# Exploring a nanobody against zebrafish beta-2-microglobulin

The target is beta-2-microglobulin from Danio rerio: KVSTPKVHVYSHFPGEYGKPNTLICYVSSFHPPDISIELLKNGQVMSDTKQTDLAFEKGWQFHLTKSVAFTPEKGDEYTCSVRHMKETKKFSWEPNM

The starting nanobody, numbered sequentially along its chain, is: EVQLVESGGGVVQPGGSLRLSCAASGFTGSIELDYWYRQAAGIERELIAAIASSGETRYVDSVKGRFTISRDNSENTMYLQMNSLRAEDTGLYYCATLPLGYSSSYRTYWGQGTLVTVSS

The two are predicted to dock like this:
Amino acid sequence: KVSTPKVHVYSHFPGEYGKPNTLICYVSSFHPPDISIELLKNGQVMSDTKQTDLAFEKGWQFHLTKSVAFTPEKGDEYTCSVRHMKETKKFSWEPNM
Amino acid sequence: EVQLVESGGGVVQPGGSLRLSCAASGFTGSIELDYWYRQAAGIERELIAAIASSGETRYVDSVKGRFTISRDNSENTMYLQMNSLRAEDTGLYYCATLPLGYSSSYRTYWGQGTLVTVSS
Repeated sequence: KVSTPKVHVYSHFPGEYGKPNTLICYVSSFHPPDISIELLKNGQVMSDTKQTDLAFEKGWQFHLTKSVAFTPEKGDEYTCSVRHMKETKKFSWEPNM
Repeated sequence: EVQLVESGGGVVQPGGSLRLSCAASGFTGSIELDYWYRQAAGIERELIAAIASSGETRYVDSVKGRFTISRDNSENTMYLQMNSLRAEDTGLYYCATLPLGYSSSYRTYWGQGTLVTVSS
């Protein structure tokens, strides 16, 4: 049974411009396991990202986390792009959250 | 190119056993997930068993206790041991593998299927 991924984009520390941080995209509750996750800065794929191993949740659903070290600057846009079942959805990082 | 070849299907009586094999070739690196689907006539393909790289296994309720999935990493071969077979287990059995990719994506590769017929 197809299950659409739930996506949460956040940072390890509160989003303060000019301070080193970690951008995190947590993707969960999805099936089938075929999936693509990219972290984007102003629409461009960020380098040196880390992704956890694919892990089971309850039933046939899966979860993954992708992260990258970054220093946010005012005017930069950070997104997590998730492609699942031929649909691509983008989720913006909001630094005040 | 990743290729999967199933074997071990055949005709068996109810209560019998079969062991399906799925040999993988054409990839370098580790596998994140190996799994089996089956498809009976007039029914959508059903995921029945999976084994993750951690060794954790999962089964659909209808096969729990009767089927065992396993993997031999040294030979890149996955197995499905099917015991106490029933007529409703008749169908095409497909193996599938999700290799660890270089990039941000996981993509499943499929075998062509092996037929299992359970009849008296």

Every structure here, and the effect of every substitution, comes from computational prediction rather than measurement.

## Ser105Gln

Problem: Following Ser105Gln in CDR3, how does the binder compare with the starting baseline?

Solution: It is predicted to bind comparably. Ser105 only grazes target Ile35 and Ser36, while the longer glutamine rests against Ser36. However, binder Ser104 loses a backbone hydrogen bond with target Ile37, so gains and losses may cancel. The baseline stays.

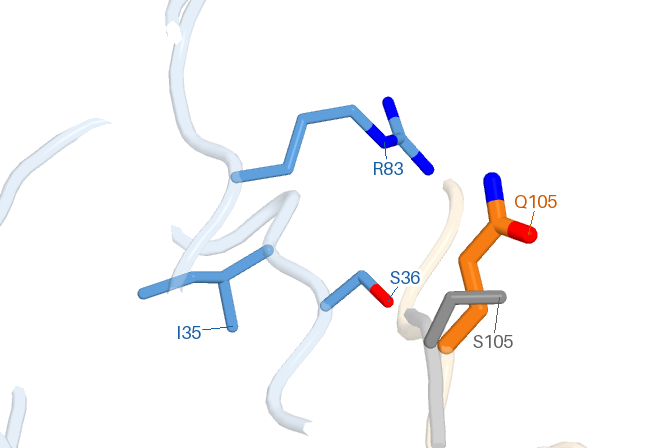
Ser105Gln, with the old side chain in gray, the new one in orange, and target Ile35, Ser36 and Arg83 in blue. Dashes in these pictures mark polar contacts in a single prediction; the text follows the consensus of the predictions, so the two can differ.

## Ala52Leu/Tyr106Gln

Problem: Does the Ala52Leu/Tyr106Gln mutant outperform the baseline?

Solution: Yes, it is predicted to, and it becomes the baseline. In CDR2, Ala52 reaches only target Phe56, whereas leucine spans Leu54, Ala55 and Phe56. In CDR3, glutamine gives up the tyrosine's packing against target Leu54 and Leu64 and its backbone hydrogen bond with Ile35. The added hydrophobic contact at 52 plausibly drives the gain, but neither substitution is tested alone.

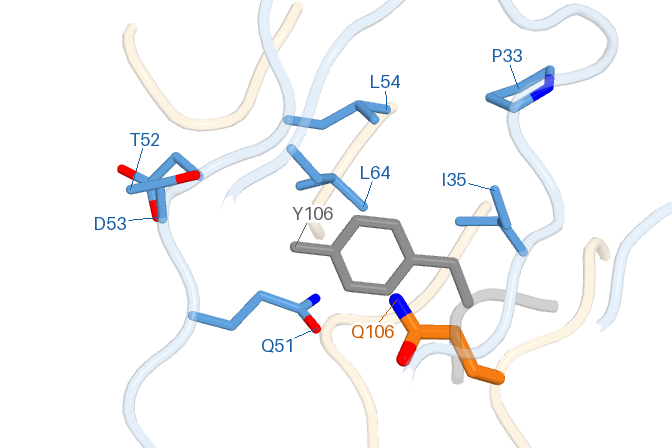
Tyr106Gln, with target residues including Ile35, Leu54 and Leu64.

## Tyr59Leu

Problem: Will Tyr59Leu in CDR2 let the binder engage the target more strongly?

Solution: No, slightly less strongly in the prediction, so Tyr59 stays. Both side chains merely brush target Trp60. Binder Leu52 slips off target Leu54, suggesting a small indirect cost, although binder Ser104 gains hydrogen bonds.

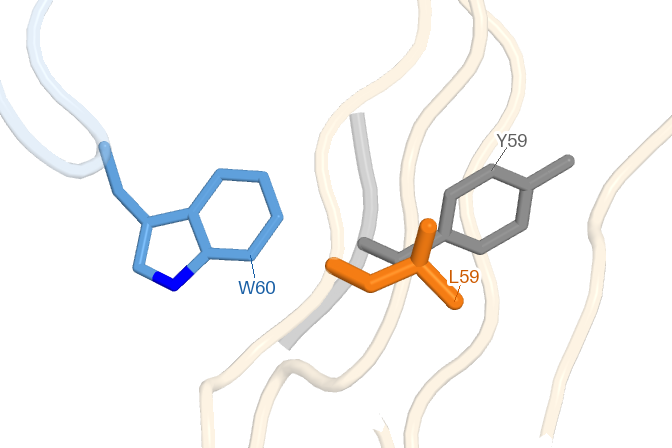
Tyr59Leu beside target Trp60.

## Leu98Val

Problem: With Leu98Val in CDR3, how does binding compare with the baseline?

Solution: Predicted binding is worse, and Leu98 stays. Leucine lies against the ring of target Pro33, which the shorter valine hardly reaches. Binder Leu52 also loses its packing on target Leu54 and Ala55. New contacts further along CDR3 do not compensate, so hydrophobic reach appears to matter here.

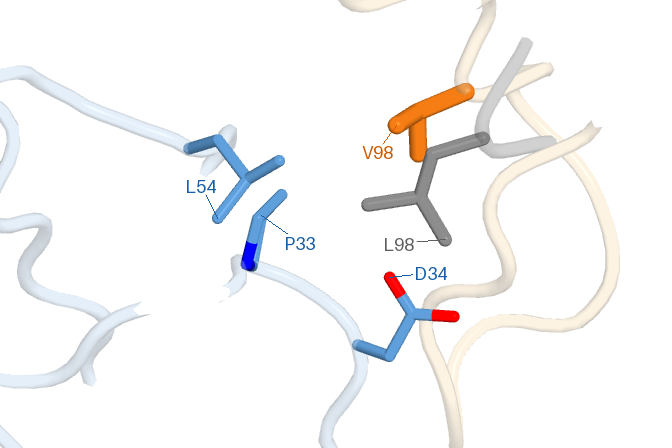
Leu98Val with target Pro33, Asp34 and Leu54.

## Glu32Trp/Leu33Trp

Problem: Does the CDR1 mutant Glu32Trp/Leu33Trp bind better than the baseline?

Solution: No, it is predicted to underperform by a wide margin and is dropped. In the baseline, Glu32 hydrogen-bonds to the backbone of target Leu54, and Leu33 nestles among target Pro33, Leu54 and Phe62. The mutant cannot be placed reliably on the target, perhaps because two indole rings are too bulky here.

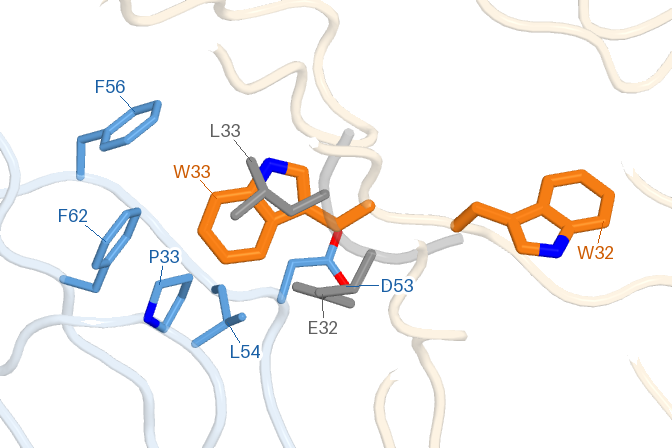
Glu32Trp/Leu33Trp with target Pro33, Asp53, Leu54, Phe56 and Phe62.

## Leu52Lys/Thr108Phe

Problem: Will Leu52Lys/Thr108Phe strengthen the binder's hold?

Solution: No, the predicted hold is far weaker, and the baseline stands. Lysine puts a charge where Leu52 meets hydrophobic target Leu54, Ala55 and Phe56. Phenylalanine removes the hydroxyl through which Thr108, in CDR3, bonds to target Asp34. Either could be costly, but no dependable structure emerges to check.

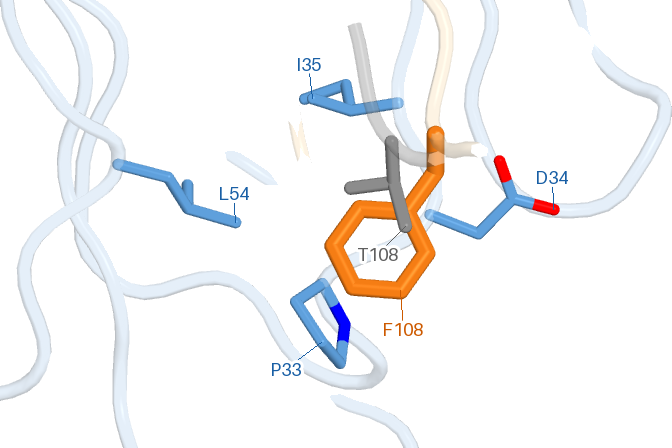
Thr108Phe with target Pro33, Asp34, Ile35 and Leu54, the old binder overlaid on the new pose.

## Arg58Ile/Tyr59Leu

Problem: After Arg58Ile/Tyr59Leu in CDR2, how does the binder compare with the baseline?

Solution: It is predicted to bind far worse, with no trustworthy placement, and is discarded. Arg58 lies against target Phe56 and Trp60 and hydrogen-bonds to the backbone of Glu57 and Gly59, bonds an isoleucine side chain cannot make. Since Tyr59Leu alone costs little, losing the arginine is probably the main cause.

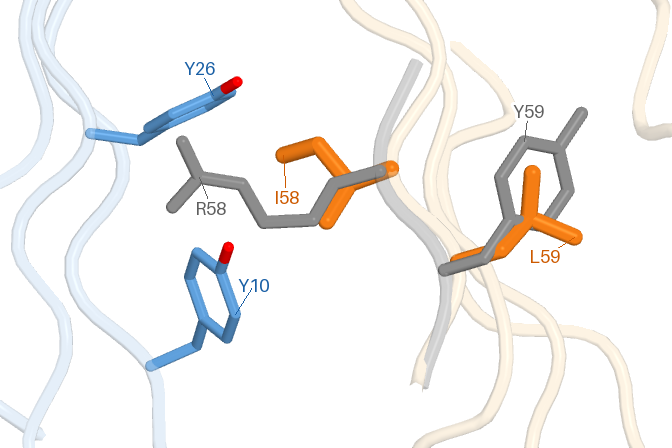
Arg58Ile/Tyr59Leu with target Tyr10 and Tyr26, the old binder overlaid on the new pose.

## Glu32Ala/Leu33Met

Problem: Does Glu32Ala/Leu33Met outperform the baseline?

Solution: No, they are predicted to perform alike, and the baseline is kept. Flexible, hydrophobic methionine preserves leucine's contacts with target Pro33, Leu54 and Phe62. Alanine loses the glutamate's bond to the backbone of target Leu54, but also removes a negative charge near target Asp53, which may be an even trade.

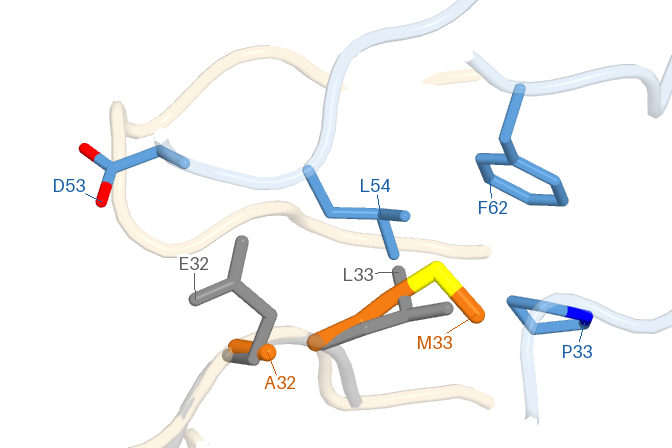
Glu32Ala/Leu33Met with target Pro33, Asp53, Leu54 and Phe62.

## Leu98His/Thr108Asn

Problem: Will Leu98His/Thr108Asn in CDR3 make the binder engage more strongly?

Solution: No, it is expected to engage far less strongly and is set aside. Histidine brings a polar ring to where Leu98 meets target Pro33, while asparagine changes the length and geometry of the group that bonds to target Asp34. The modelled complex is too uncertain to show which matters more.

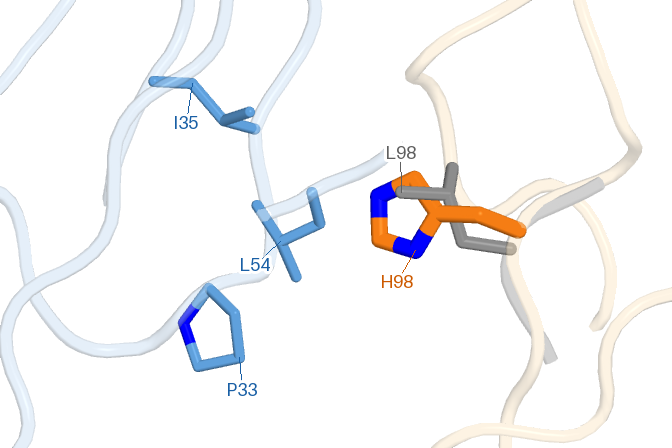
Leu98His with target Pro33, Ile35 and Leu54, the old binder overlaid on the new pose.

## Tyr35Val/Thr57Met

Problem: Following Tyr35Val in CDR1 and Thr57Met in CDR2, how does binding compare?

Solution: It is predicted to be far worse, with no reliable docking, so the baseline stays. Tyr35 only skims target Pro33 and Asp34, as Thr57 does target Phe56, so direct contacts do not explain the drop. One or both residues may help support the binding loops.

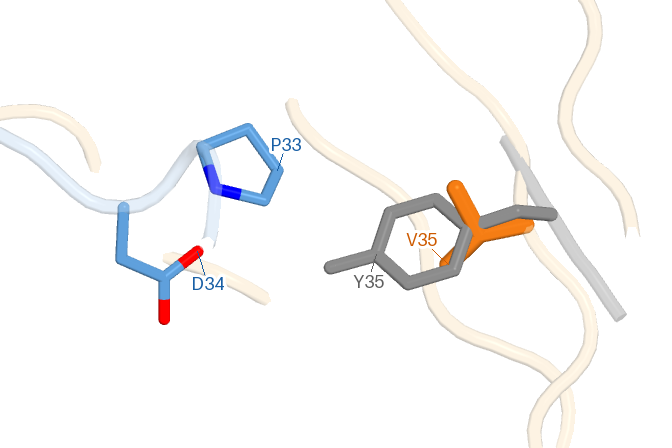
Tyr35Val with target Pro33 and Asp34.

## Ala50Ile/Thr108Tyr

Problem: Does the Ala50Ile/Thr108Tyr mutant beat the baseline at binding?

Solution: No, it falls far short in the prediction and is dropped. Little Ala50 in CDR2 sits against target Phe56 and Trp60, where isoleucine may not fit. Tyrosine has a hydroxyl, but probably holds it too far out to copy Thr108's bond to target Asp34. Without a credible bound structure, both explanations remain tentative.

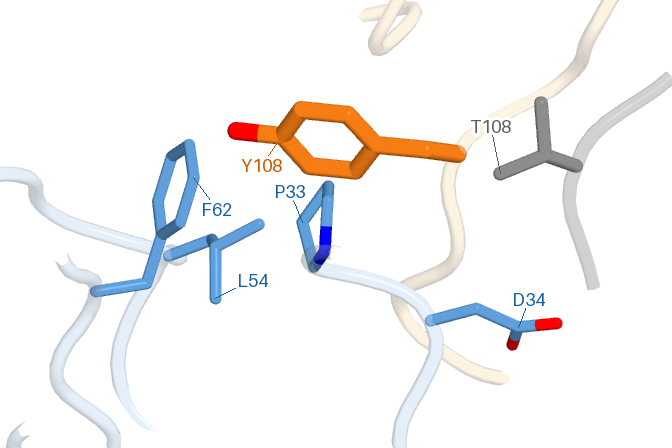
Thr108Tyr with target Pro33, Asp34, Leu54 and Phe62.

## Arg107Lys

Problem: Will Arg107Lys in CDR3 let the binder grip more strongly?

Solution: No, the predicted grip is about as strong, and Arg107 stays. Both residues are positive and make only glancing contact with target Asp34. Binder Leu52 loses its packing against target Ala55 at no evident cost.

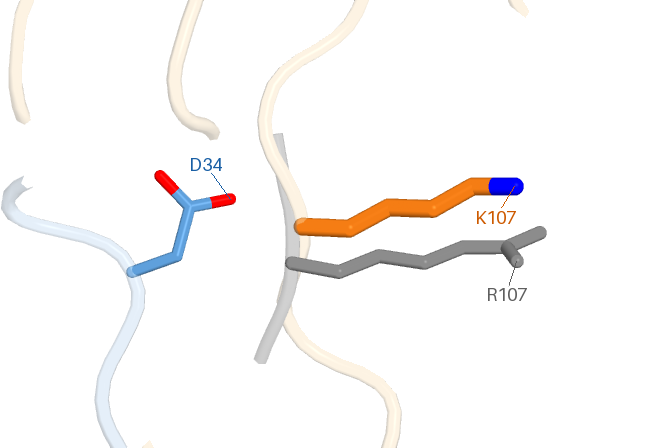
Arg107Lys beside target Asp34.

## Glu32Pro/Gln106Arg

Problem: With Glu32Pro/Gln106Arg, how does the binder measure up to the baseline?

Solution: Predicted binding is comparable, so neither substitution is kept. Proline gives up Glu32's contacts with target Asp53 and Leu54. Arginine restores the backbone hydrogen bond from position 106 to target Ile35 and lies against Leu64, while binder Ser104 pairs with target Ile37 again. The two substitutions may offset each other, or both may matter little.

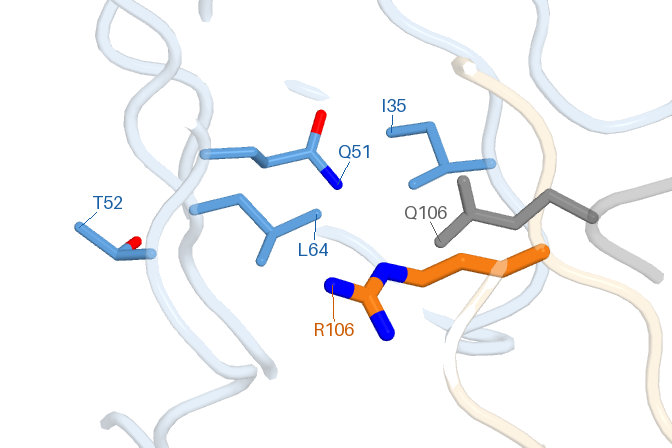
Gln106Arg with target Ile35, Gln51, Thr52 and Leu64.

## Arg58Asn/Thr108Ser

Problem: Does Arg58Asn/Thr108Ser outperform the baseline?

Solution: No, it is predicted to underperform and is not kept. Serine retains both of threonine's hydrogen bonds to target Asp34. Asparagine still touches target Phe56 and Trp60 and bonds to the Gly59 backbone, but misses that of Glu57. This hints that arginine's length is useful, though threonine's methyl group could also contribute.

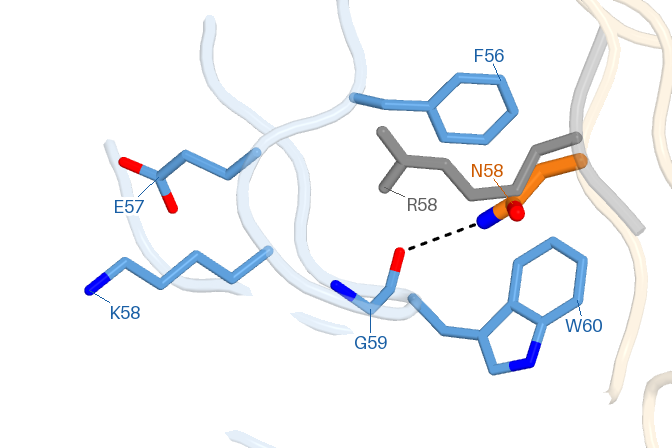
Arg58Asn with target Phe56, Glu57, Lys58, Gly59 and Trp60.

## Gln106Leu

Problem: Will Gln106Leu let the binder engage the target more strongly?

Solution: Yes, far more strongly by prediction, and this mutant becomes the baseline. Where glutamine scarcely meets target Ile35, leucine forms a backbone-to-backbone hydrogen bond with it. The backbones of binder Ser103 and Ser104 also gain bonds to target Lys66 and Gln51, respectively. Tyrosine and arginine at 106 make the Ile35 bond too, so it is unlikely to be the whole explanation. Leucine may favor a loop shape that fits this surface better.

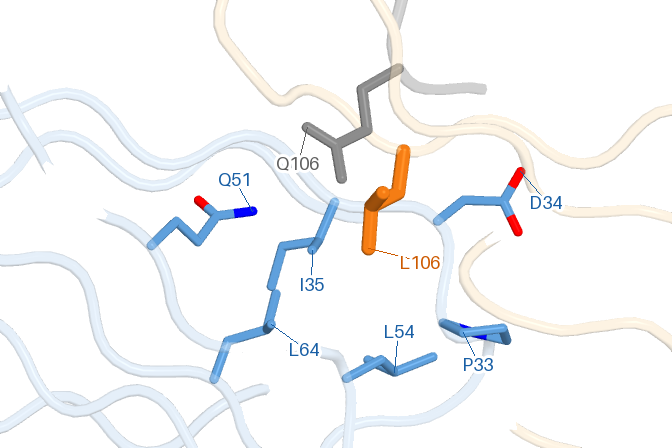
Gln106Leu, with target residues including Ile35, Gln51, Leu54 and Leu64.

## Glu32Trp

Problem: Following Glu32Trp alone, how does binding compare with the new baseline?

Solution: It is predicted to be far worse, and Glu32 stays. Glutamate rests against target Asp53 and bonds to the Leu54 backbone, whereas the tryptophan mutant finds no convincing position. Mutants with alanine or proline lose those contacts without an overall penalty, so bulk is the likelier problem.

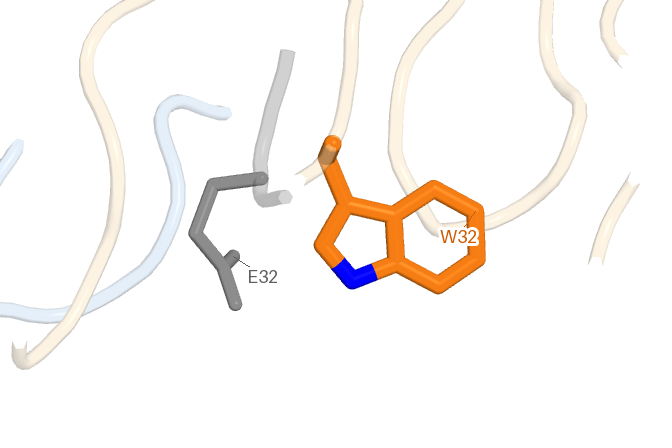
Glu32Trp, with the old binder overlaid on the new pose and no target residue close enough to draw.

## Leu33Met

Problem: Does Leu33Met by itself outperform the baseline?

Solution: No, their computed binding is alike, and the baseline is unchanged. Methionine covers the same target residues as leucine: Pro33, Leu54 and Phe62. A few contacts shift elsewhere, but this patch seems to accept either medium-sized hydrophobic side chain.

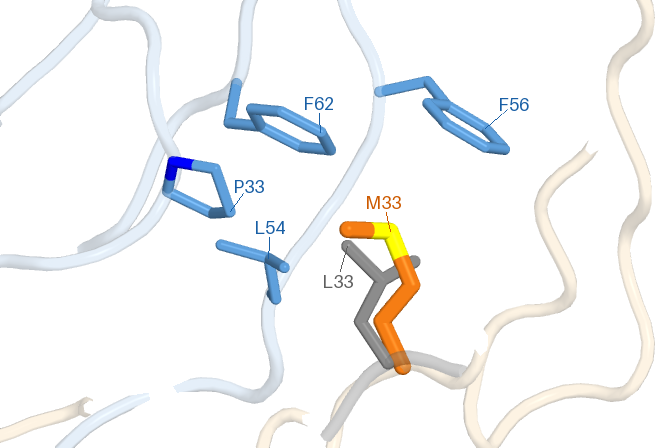
Leu33Met with target Pro33, Leu54, Phe56 and Phe62.

## Leu33Met/Ser104Gly

Problem: Will Leu33Met/Ser104Gly give the binder a stronger hold?

Solution: Yes, the predicted hold is stronger, and both substitutions enter the baseline. Methionine again keeps leucine's contacts. In CDR3, glycine retains the backbone hydrogen bond to target Gln51 but loses serine's packing against it. Because Leu33Met alone is neutral, the gain points to Ser104Gly, at least alongside methionine. No new contact accounts for it, though glycine's backbone freedom may ease strain in the loop.

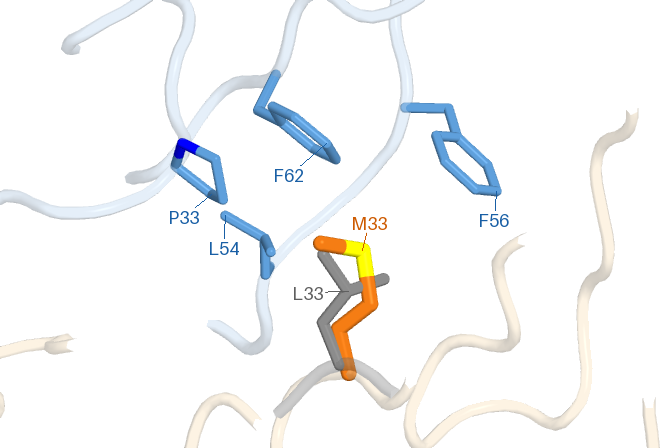
The Leu33Met half of the pair, with target Pro33, Leu54, Phe56 and Phe62.

## Glu32Lys/Ser103Tyr

Problem: After Glu32Lys/Ser103Tyr, how does the binder compare with the baseline?

Solution: It is predicted to bind worse, and the baseline stands. Lysine replaces a like-charge pairing with a salt bridge to target Asp53, but loses the bond to the Leu54 backbone. Tyr103 in CDR3 keeps serine's backbone bond to target Lys66, while binder Leu52 comes away from target Ala55. Either substitution could be responsible, and the salt bridge is not enough to rescue the pair.

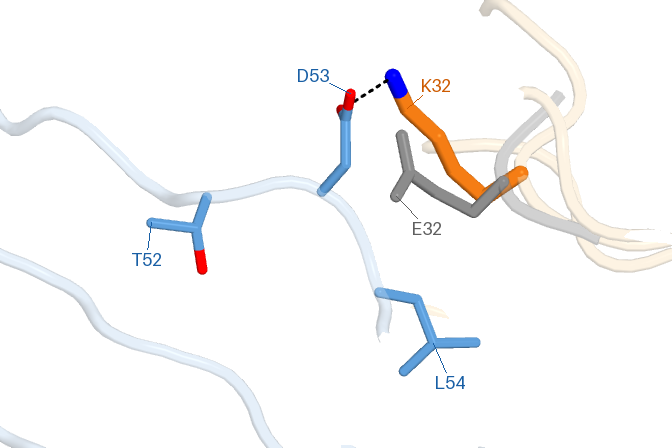
Glu32Lys with target Thr52, Asp53 and Leu54.

## Ala52Leu, Tyr106Leu, Leu33Met and Ser104Gly together

The best design carries Leu33Met/Ala52Leu/Ser104Gly/Tyr106Leu, with position 106 passing through glutamine on the way. It is predicted to bind far better than the starting nanobody, through a confidently modelled interface.

Its sequence is: EVQLVESGGGVVQPGGSLRLSCAASGFTGSIEMDYWYRQAAGIERELIAAILSSGETRYVDSVKGRFTISRDNSENTMYLQMNSLRAEDTGLYYCATLPLGYSGSLRTYWGQGTLVTVSS

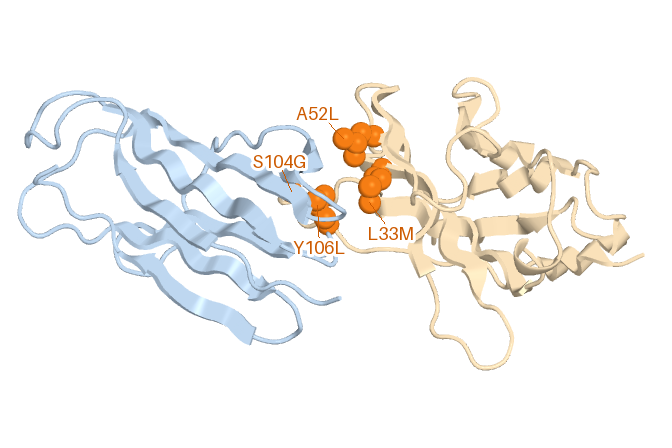
The whole final complex, with the target in pale blue, the binder in pale orange and side chains that differ from the start as orange spheres.

## What this target wants from a binder

The predictions favor well-sized hydrophobic side chains over target Pro33, Leu54, Ala55, Phe56 and Phe62: leucine or methionine at binder position 33, and leucine at 52 and 98. Binder Ala50 and framework Leu47 extend this cover to target Trp60.

Around that core, they favor binder Arg58, which both lies against aromatic rings and reaches the target backbone, and a small hydroxyl residue, threonine, at 108 for target Asp34. CDR3 fares best with leucine at 106 and glycine at 104, using its backbone to bond with target Ile35, Gln51 and Lys66.

The clearest things to avoid are tryptophan at binder position 32, the shorter valine at 98 and, probably, losing Arg58. Charge at 52, more bulk at 50, larger residues at 108 and replacing Tyr35 or Thr57 also look risky, although those predictions come only from paired substitutions.